# Side-chain swaps in a nanobody against a Knr4/Smi1-like protein

The target is a Knr4/Smi1-like domain-containing protein from Pseudomonadota.

Target sequence: MDIKRLNVNFGGTPSPGYQGGDAAINDVAALVHSALPSSYIDFIKEADGGHPEIGSFAPVGGDAGNLFDIDLFYSFGDSRGTNIKAALARWGSILGQNALPIGRDGGGNQIYIDLTNGGQSVWIFLHDEENHRLKIANDFEAFIGLLQENPDFI

Starting nanobody, numbered sequentially along the chain: EVQLLESGGGEVQPGGSLRLSCAASGFTLSDYAMSWYRQAPGKQREWVSTIYARGRTFYAESVKGRFTISRDNAKNTLYLQMSSLRAEDTAVYYCARKKSGGVRFSNPDFVGVWGQGTLVTVKP

Modelled complex:
């Protein structure tokens, strides 16, 4: 998983890795009733939240030619952005009890991992389209691997 | 139910300034990506600026450094502060709520809701 190519940052400053203890991770795992995927934990330990400069994607079954981007990955330790517990408090009941919110796009849509039945697929929840959900990737590592530059901005 | 109402257009001299407003109703403006577009007579509607739900901003190259997009969440209102205005800025300016995704800003087909527009005329 090539995390460095994304250039995850806060205002141009590279995001630090999460260096807190397991307590915050265990709290979130309890709130979503599932172990968190190891690839996601590896990502957070390298870059704990922030904006990826390479973060555009096309969900499966989305409108032809329509592209999304990641505005912000949620963080465990950094209060500069929305932390993951705050995202869970706001979105958890809407997303479902086995949904791990991991970030949001520019339009406020929630990007999450579906942990139902031991799954790890990554989805986007479209809050402005009658709560429609689109699959992005089969797991978090595949999700990171498909992220691309927006072709309209180089 | 969902409405976008622009105001603040008018006539201005070259080098002058104007502030456009867009009052949103029927939804919370800060939950969406919001944009300004403009259309000069005889031309296609073109993208001017976008602000994301969390406040990240984007500008077309032709307006970068002269225009500022902003919002007041308490008033549910989007703004476009225009300065150093030029004759080529003469257009009807439209407030827009983006479709989900819609990060190809230059394509107006990815707009979900349009306002009625407000005319800006930069006099010679």
């Amino acid at each position: 998983m090539d995390i460095k190519r994304l250039n995850v940052n806060f205002g141009g400053t590279p995001s630090p890795g999460y260096q807190g203890g397991d307590a915050a991770i265990n709290d979130v795992a309890a709130l979503v009733h599932s172990a968190l995927p190891s690839s996601y934990i590896d990502f957070i330990k390298e870059a704990d939240g922030g904006h990826p400069e390479i973060g555009s994607f096309a969900p499966v079954g989305g409108d032809a030619g329509n592209l999304f981007d990641i505005d912000l990955f949620y963080s465990f330790g950094d209060s500069r952005g929305t932390n993951i517990k705050a995202a869970l408090a706001r979105w958890g009941s809407i997303l479902g009890q086995n949904a791990l919110p991991i970030g949001r796009d520019g339009g406020g849509n929630q990007i999450y991992i579906d942990l139902t039945n031991g799954g790890q697929s990554v989805w986007i929840f479209l809050h402005d389209e009658e709560n429609h959900r689109l699959k992005i990737a089969n797991d978090f590592e595949a999700f990171i691997g498909l992220l691309q530059e927006n072709p309209d901005f180089i | 139910e969902v409405q976008l109402l622009e105001s603040g257009g008018g006539e201005v001299q070259p080098g002058g300034s104007l502030r456009l407003s867009c009052a949103a109703s029927g939804f919370t403006l800060s939950d969406y990506a919001m944009s300004w577009y403009r259309q000069a007579p005889g031309k296609q509607r073109e993208w001017v600026s976008t602000i994301y739900a969390r406040g990240r901003t984007f500008y077309a190259e032709s307006v970068k450094g002269r225009f500022t997009i902003s919002r007041d969440n308490a008033k549910n209102t989007l703004y476009l502060q225009m300065s150093s205005l030029r004759a080529e800025d003469t257009a009807v300016y439209y407030c827009a709520r983006k479709k989900s995704g819609g990060v190809r800003f230059s394509n107006p087909d990815f707009v979900g809701v349009w306002g009625q527009g407000t005319l800006v005329t930069v006099k010679p």

All structures and outcomes here are computed predictions, and real binding may differ.

## Trial 1: A to F at position 53

Problem: What does an aromatic ring do at this CDR2 position?

Solution: It is predicted to weaken binding greatly. A53 makes a backbone hydrogen bond with target G106, whereas F53 only rests against that glycine. Binder D31 also loses its links to target R90 and H127. The starting design remains the parent sequence, on which swaps are made.

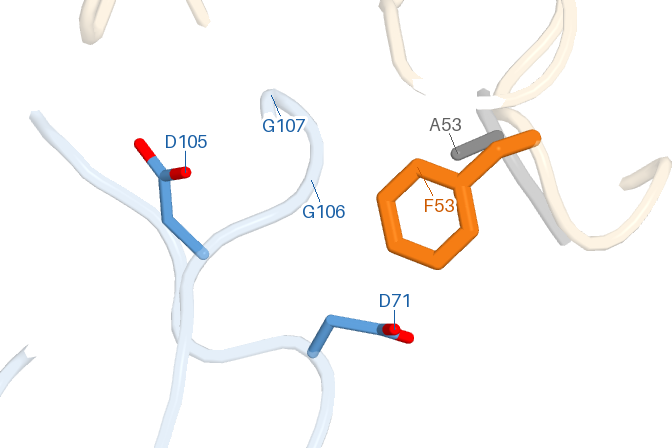
A to F at position 53, old binder overlaid on the new pose, with the old side chain gray, the new orange, and target D71 and D105 to G107 blue. Only one of the repeated predictions is pictured each time, with dashes for its possible hydrogen bonds; some don't hold up in repeat predictions, and the text doesn't count them.

## Trial 2: R to E at position 56

Problem: What follows from reversing this CDR2 charge?

Solution: Weaker binding is predicted. E56 still touches target H51 but loses arginine's hydrogen bond to it, and its negative charge lies near target D71, probably causing repulsion.

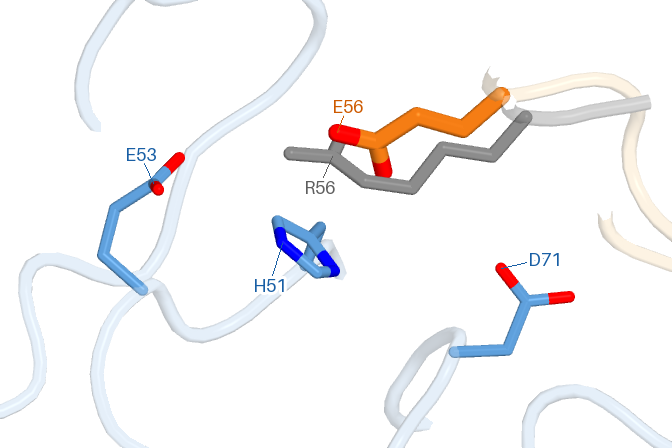
R to E at position 56, with target H51, E53 and D71.

## Trial 3: R to S at position 56

Problem: How does a small, neutral residue compare with arginine?

Solution: Serine is predicted to weaken binding. It loses target H51 and only grazes target D71, so repulsion cannot be the whole explanation at this position.

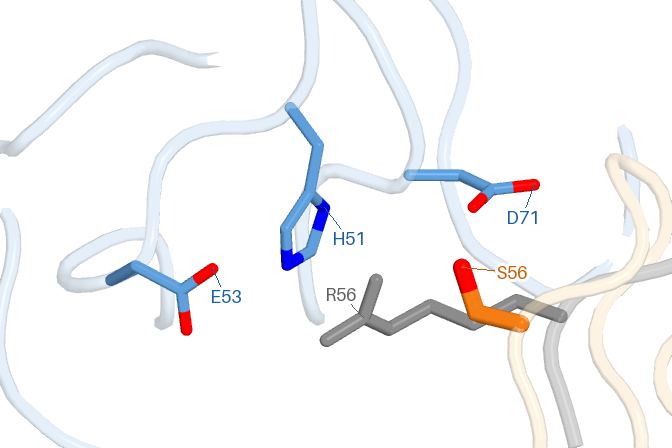
R to S at position 56, with target H51, E53 and D71.

## Trial 4: R to T at position 56

Problem: And threonine, one methyl group larger than serine?

Solution: This swap, too, is predicted to weaken binding. T56 hydrogen-bonds to target D71, which apparently does not make up for losing target H51. The parent sequence keeps R56.

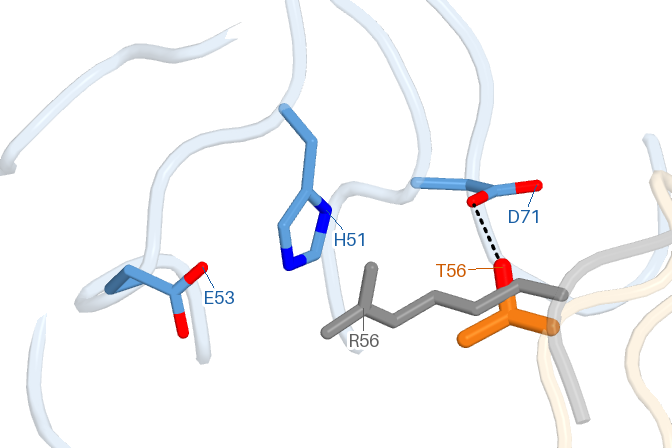
R to T at position 56, with target H51, E53 and D71.

## Trial 5: G to Y at position 102

Problem: What happens when a CDR3 glycine gains a side chain?

Solution: Binding is predicted to weaken. Y102 hydrogen-bonds to target D63 and lies against it and N66, but glycine's backbone bonds to target N66 and L67 disappear. Glycine's flexibility may help the loop lie close.

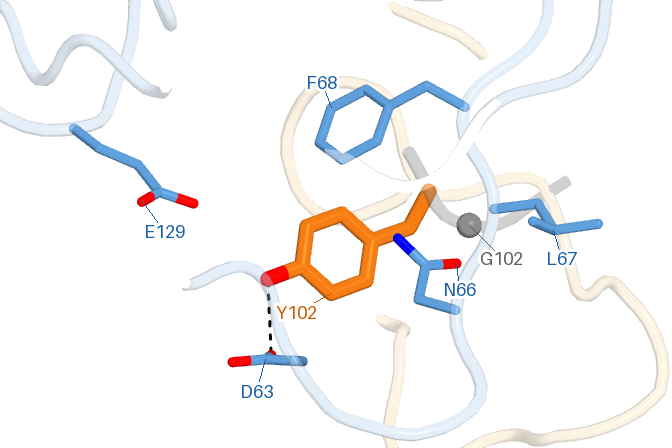
G to Y at position 102, with target D63, N66 and L67.

## Trial 6: D to Y at position 31 and K to Y at position 99

Problem: Suppose two charged residues become tyrosines. What then?

Solution: The pair is predicted to weaken binding sharply. In the parent sequence, D31 forms a salt bridge with target R90 and a backbone hydrogen bond with target H127, while K99 brushes target D128. The variant cannot be placed reliably, so contacts cannot explain the result or single out either swap.

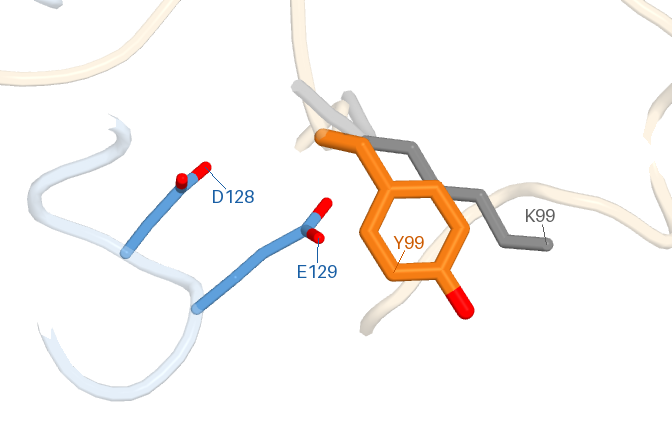
K to Y at position 99, overlaid on the parent sequence's pose, with target D128 and E129.

## Trial 7: A to Q at position 53

Problem: How does a flexible, polar side chain fare here?

Solution: Much weaker binding is predicted, with no dependable pose to inspect. Since A53 bonds directly to the backbone of target G106, glutamine may simply lack room.

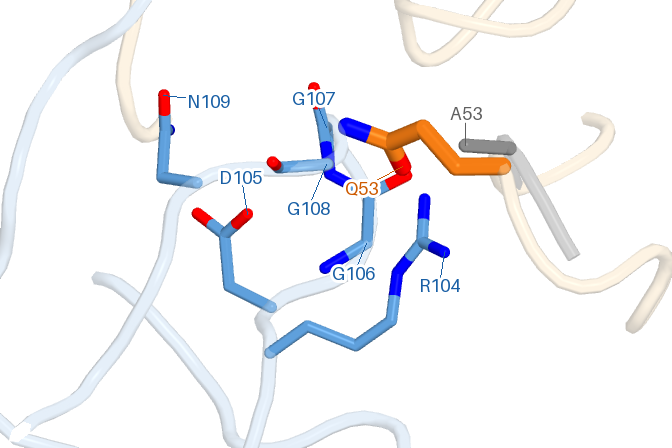
A to Q at position 53, overlaid on the parent sequence's pose, with target R104 to N109.

## Trial 8: R to N at position 54

Problem: What comes of replacing this CDR2 arginine with a short amide?

Solution: The swap is predicted to weaken binding. N54 trades packing against target L72 for packing and a hydrogen bond with target D71, while binder Y52 stops packing against target D69. The lost packing seems to outweigh the new bond.

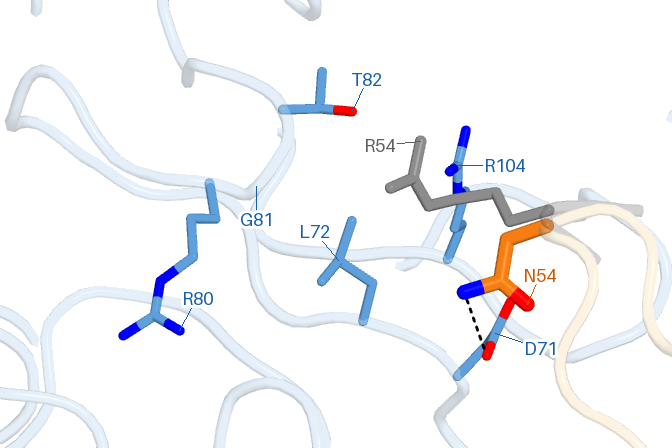
R to N at position 54, with target D71 and L72.

## Trial 9: Y to G at position 52 and R to S at position 54

Problem: What if two large CDR2 residues shrink together?

Solution: Binding is predicted to weaken greatly. Y52 hydrogen-bonds to target D69 and covers D69, D71 and G106, of which glycine just reaches the last. S54 bonds to target D71 and gives up target L72. Either swap could contribute.

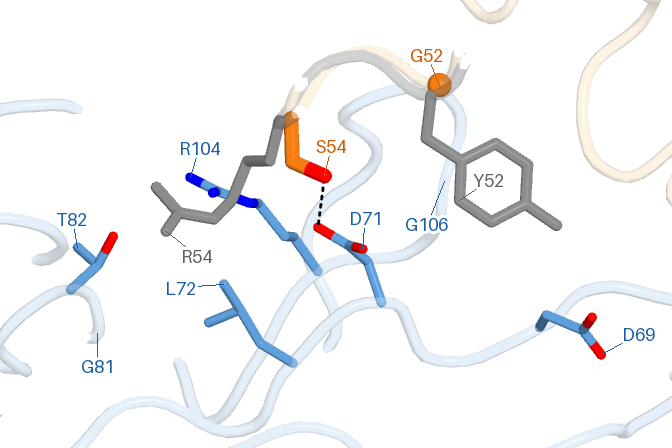
Y to G at position 52 and R to S at position 54, with target D69, D71, L72 and G106.

## Trial 10: A to L at position 53

Problem: How does a larger aliphatic residue compare with alanine?

Solution: Leucine is predicted to weaken binding severely. It touches target G107 and G108 but forfeits the backbone bond to G106. Aromatic, polar and aliphatic replacements all fare badly, which points to size as the constraint.

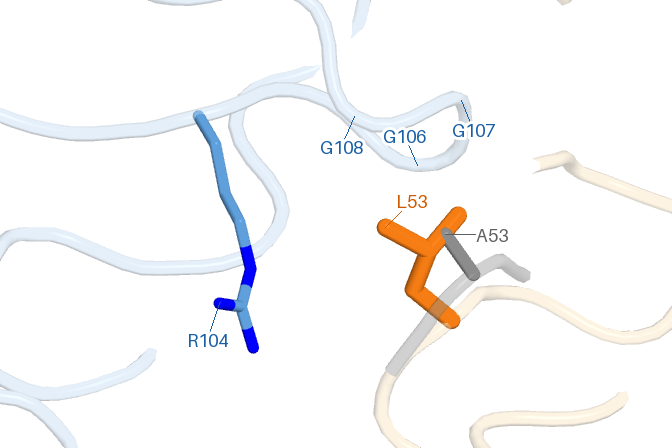
A to L at position 53, with target G106, G107 and G108.

## Trial 11: R to F at position 56 and R to A at position 104

Problem: What happens when two binder arginines turn nonpolar?

Solution: Together they are predicted to weaken binding. F56 stays against target H51 without the hydrogen bond. In CDR3, A104 loses the salt bridge to target D152 and the packing against target L67 and P151. The two effects cannot be separated.

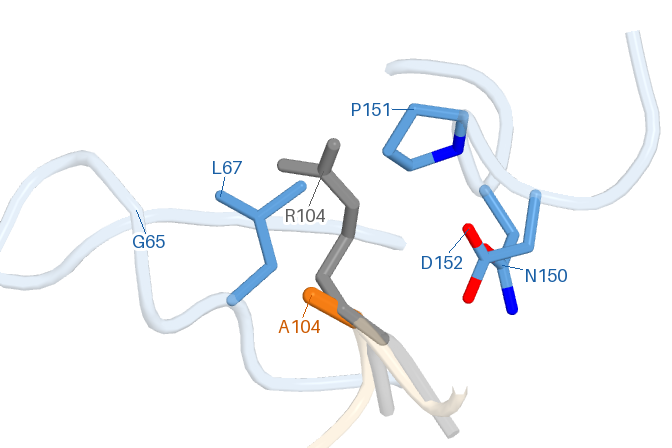
R to A at binder position 104, with target L67, P151 and D152.

## Trial 12: Y to L at position 52

Problem: What does leucine do in place of this tyrosine?

Solution: Far weaker binding is predicted. L52 makes no lasting target contact, and binder R54 and R56 lose their packing against target L72 and H51. Tyrosine probably supports its neighbours as well as reaching target D69. The parent sequence is still the starting design.

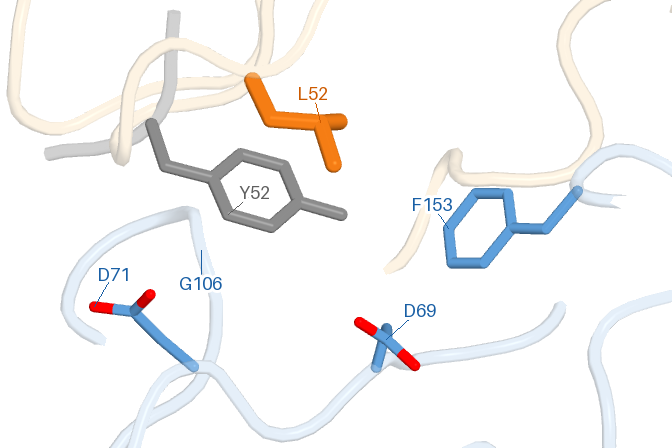
Y to L at position 52, with target D69, D71 and G106.

## Trial 13: S to R at position 100 and D to N at position 109

Problem: What follows from making CDR3 more positive?

Solution: The pair is predicted to strengthen binding. R100 gives up serine's hydrogen bonds to target N66 and D128, stays against target F68 and forms a salt bridge with target D63. Binder F105 and S106 gain backbone bonds to target D152, while binder G102 loses its own to target N66 and L67. Position 109 has no stable contact before or after. This trial cannot divide the credit, and both swaps enter the parent sequence.

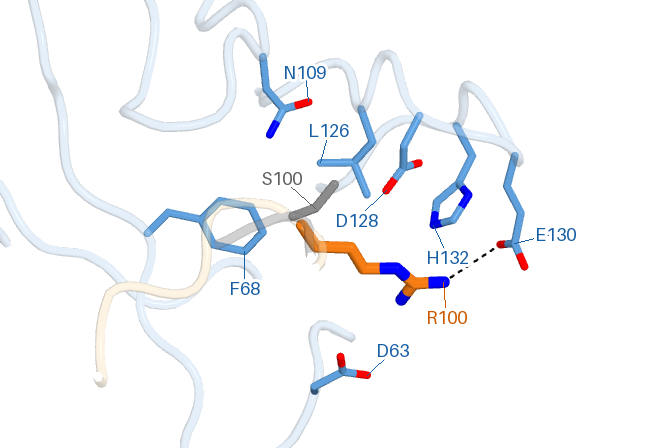
S to R at position 100, with target D63, F68 and D128.

## Trial 14: Y to I at position 52 and R to Y at position 100

Problem: What if CDR2 loses a tyrosine while CDR3 gains one?

Solution: This is predicted to weaken binding greatly. I52 touches target G106 but loses D69 and D71, and Y100 replaces the salt bridge to target D63 with a hydrogen bond. Trial 12 makes position 52 a plausible cause, though neither swap is isolated.

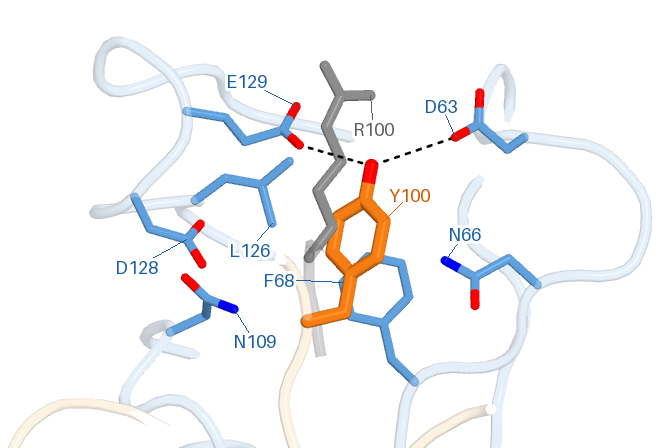
R to Y at position 100, with target D63, F68 and E129.

## Trial 15: R to S at position 100

Problem: What happens if serine returns while N109 stays?

Solution: Stronger binding is predicted, and this becomes the parent sequence. S100 loses the bridge to target D63 but hydrogen-bonds with target N66, D128 and E129, and binder R104 gains a salt bridge to target D152.

Only D to N at position 109 now differs from the start, so that swap carries the net gain. Direct contacts do not explain it, but removing a negative charge may suit this acidic site.

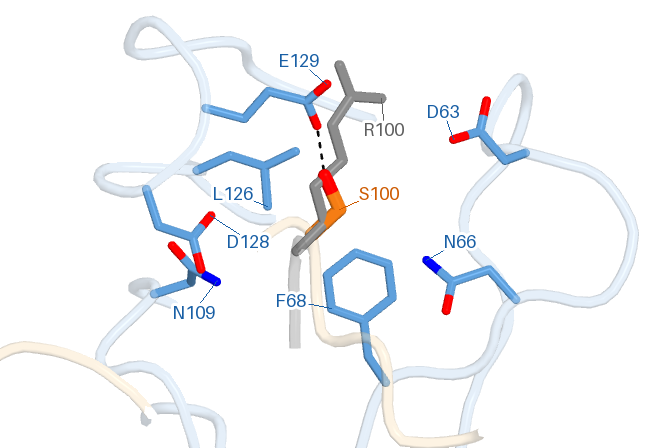
R to S at position 100, with target D63, N66, D128 and E129.

## Trial 16: A to I at position 33

Problem: What does added bulk do at this CDR1 alanine?

Solution: Isoleucine is predicted to strengthen binding and is kept. A33 hardly reaches target G106 and G107, whereas I33 settles against both, probably filling spare space over the glycines. Binder A53 gains contact with target G107, and the salt bridge to target D71 passes from binder R54 to R56.

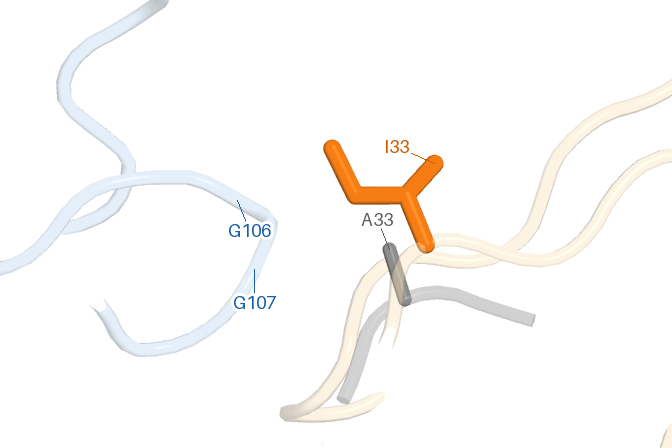
A to I at position 33, with target G106 and G107.

## The resulting design

The best design of the series is: EVQLLESGGGEVQPGGSLRLSCAASGFTLSDYIMSWYRQAPGKQREWVSTIYARGRTFYAESVKGRFTISRDNAKNTLYLQMSSLRAEDTAVYYCARKKSGGVRFSNPNFVGVWGQGTLVTVKP

It carries A to I at position 33 and D to N at position 109. Its interface is modelled with confidence, and it is predicted to bind far more strongly than the start.

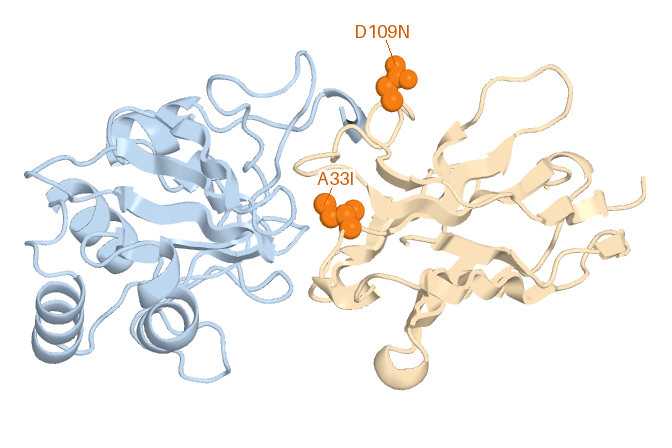
The final complex, with the target pale blue, the binder pale orange and the changed side chains as orange spheres.

## What this target wants from a binder

Around target G106 and G107, the predictions favor carefully matched sizes: isoleucine at binder position 33, a small alanine at 53, and tyrosine at 52 to bond with target D69. They also favor arginine at 56, which reaches target H51 and D71, and arginine over asparagine at 54.

In CDR3, they favor serine at 100 for hydrogen bonding, glycine at 102 for backbone pairing with target L67, and neutral asparagine at 109. Binder V103, R104 and F105 hold the target's L67 to D69 and N150 to F153 stretches in the model, though none is tested alone.

The predictions argue against bulk at 53 or 102, removing the tyrosine at 52, and short or acidic residues at 56. A new hydrogen bond should always be weighed against the contacts it displaces.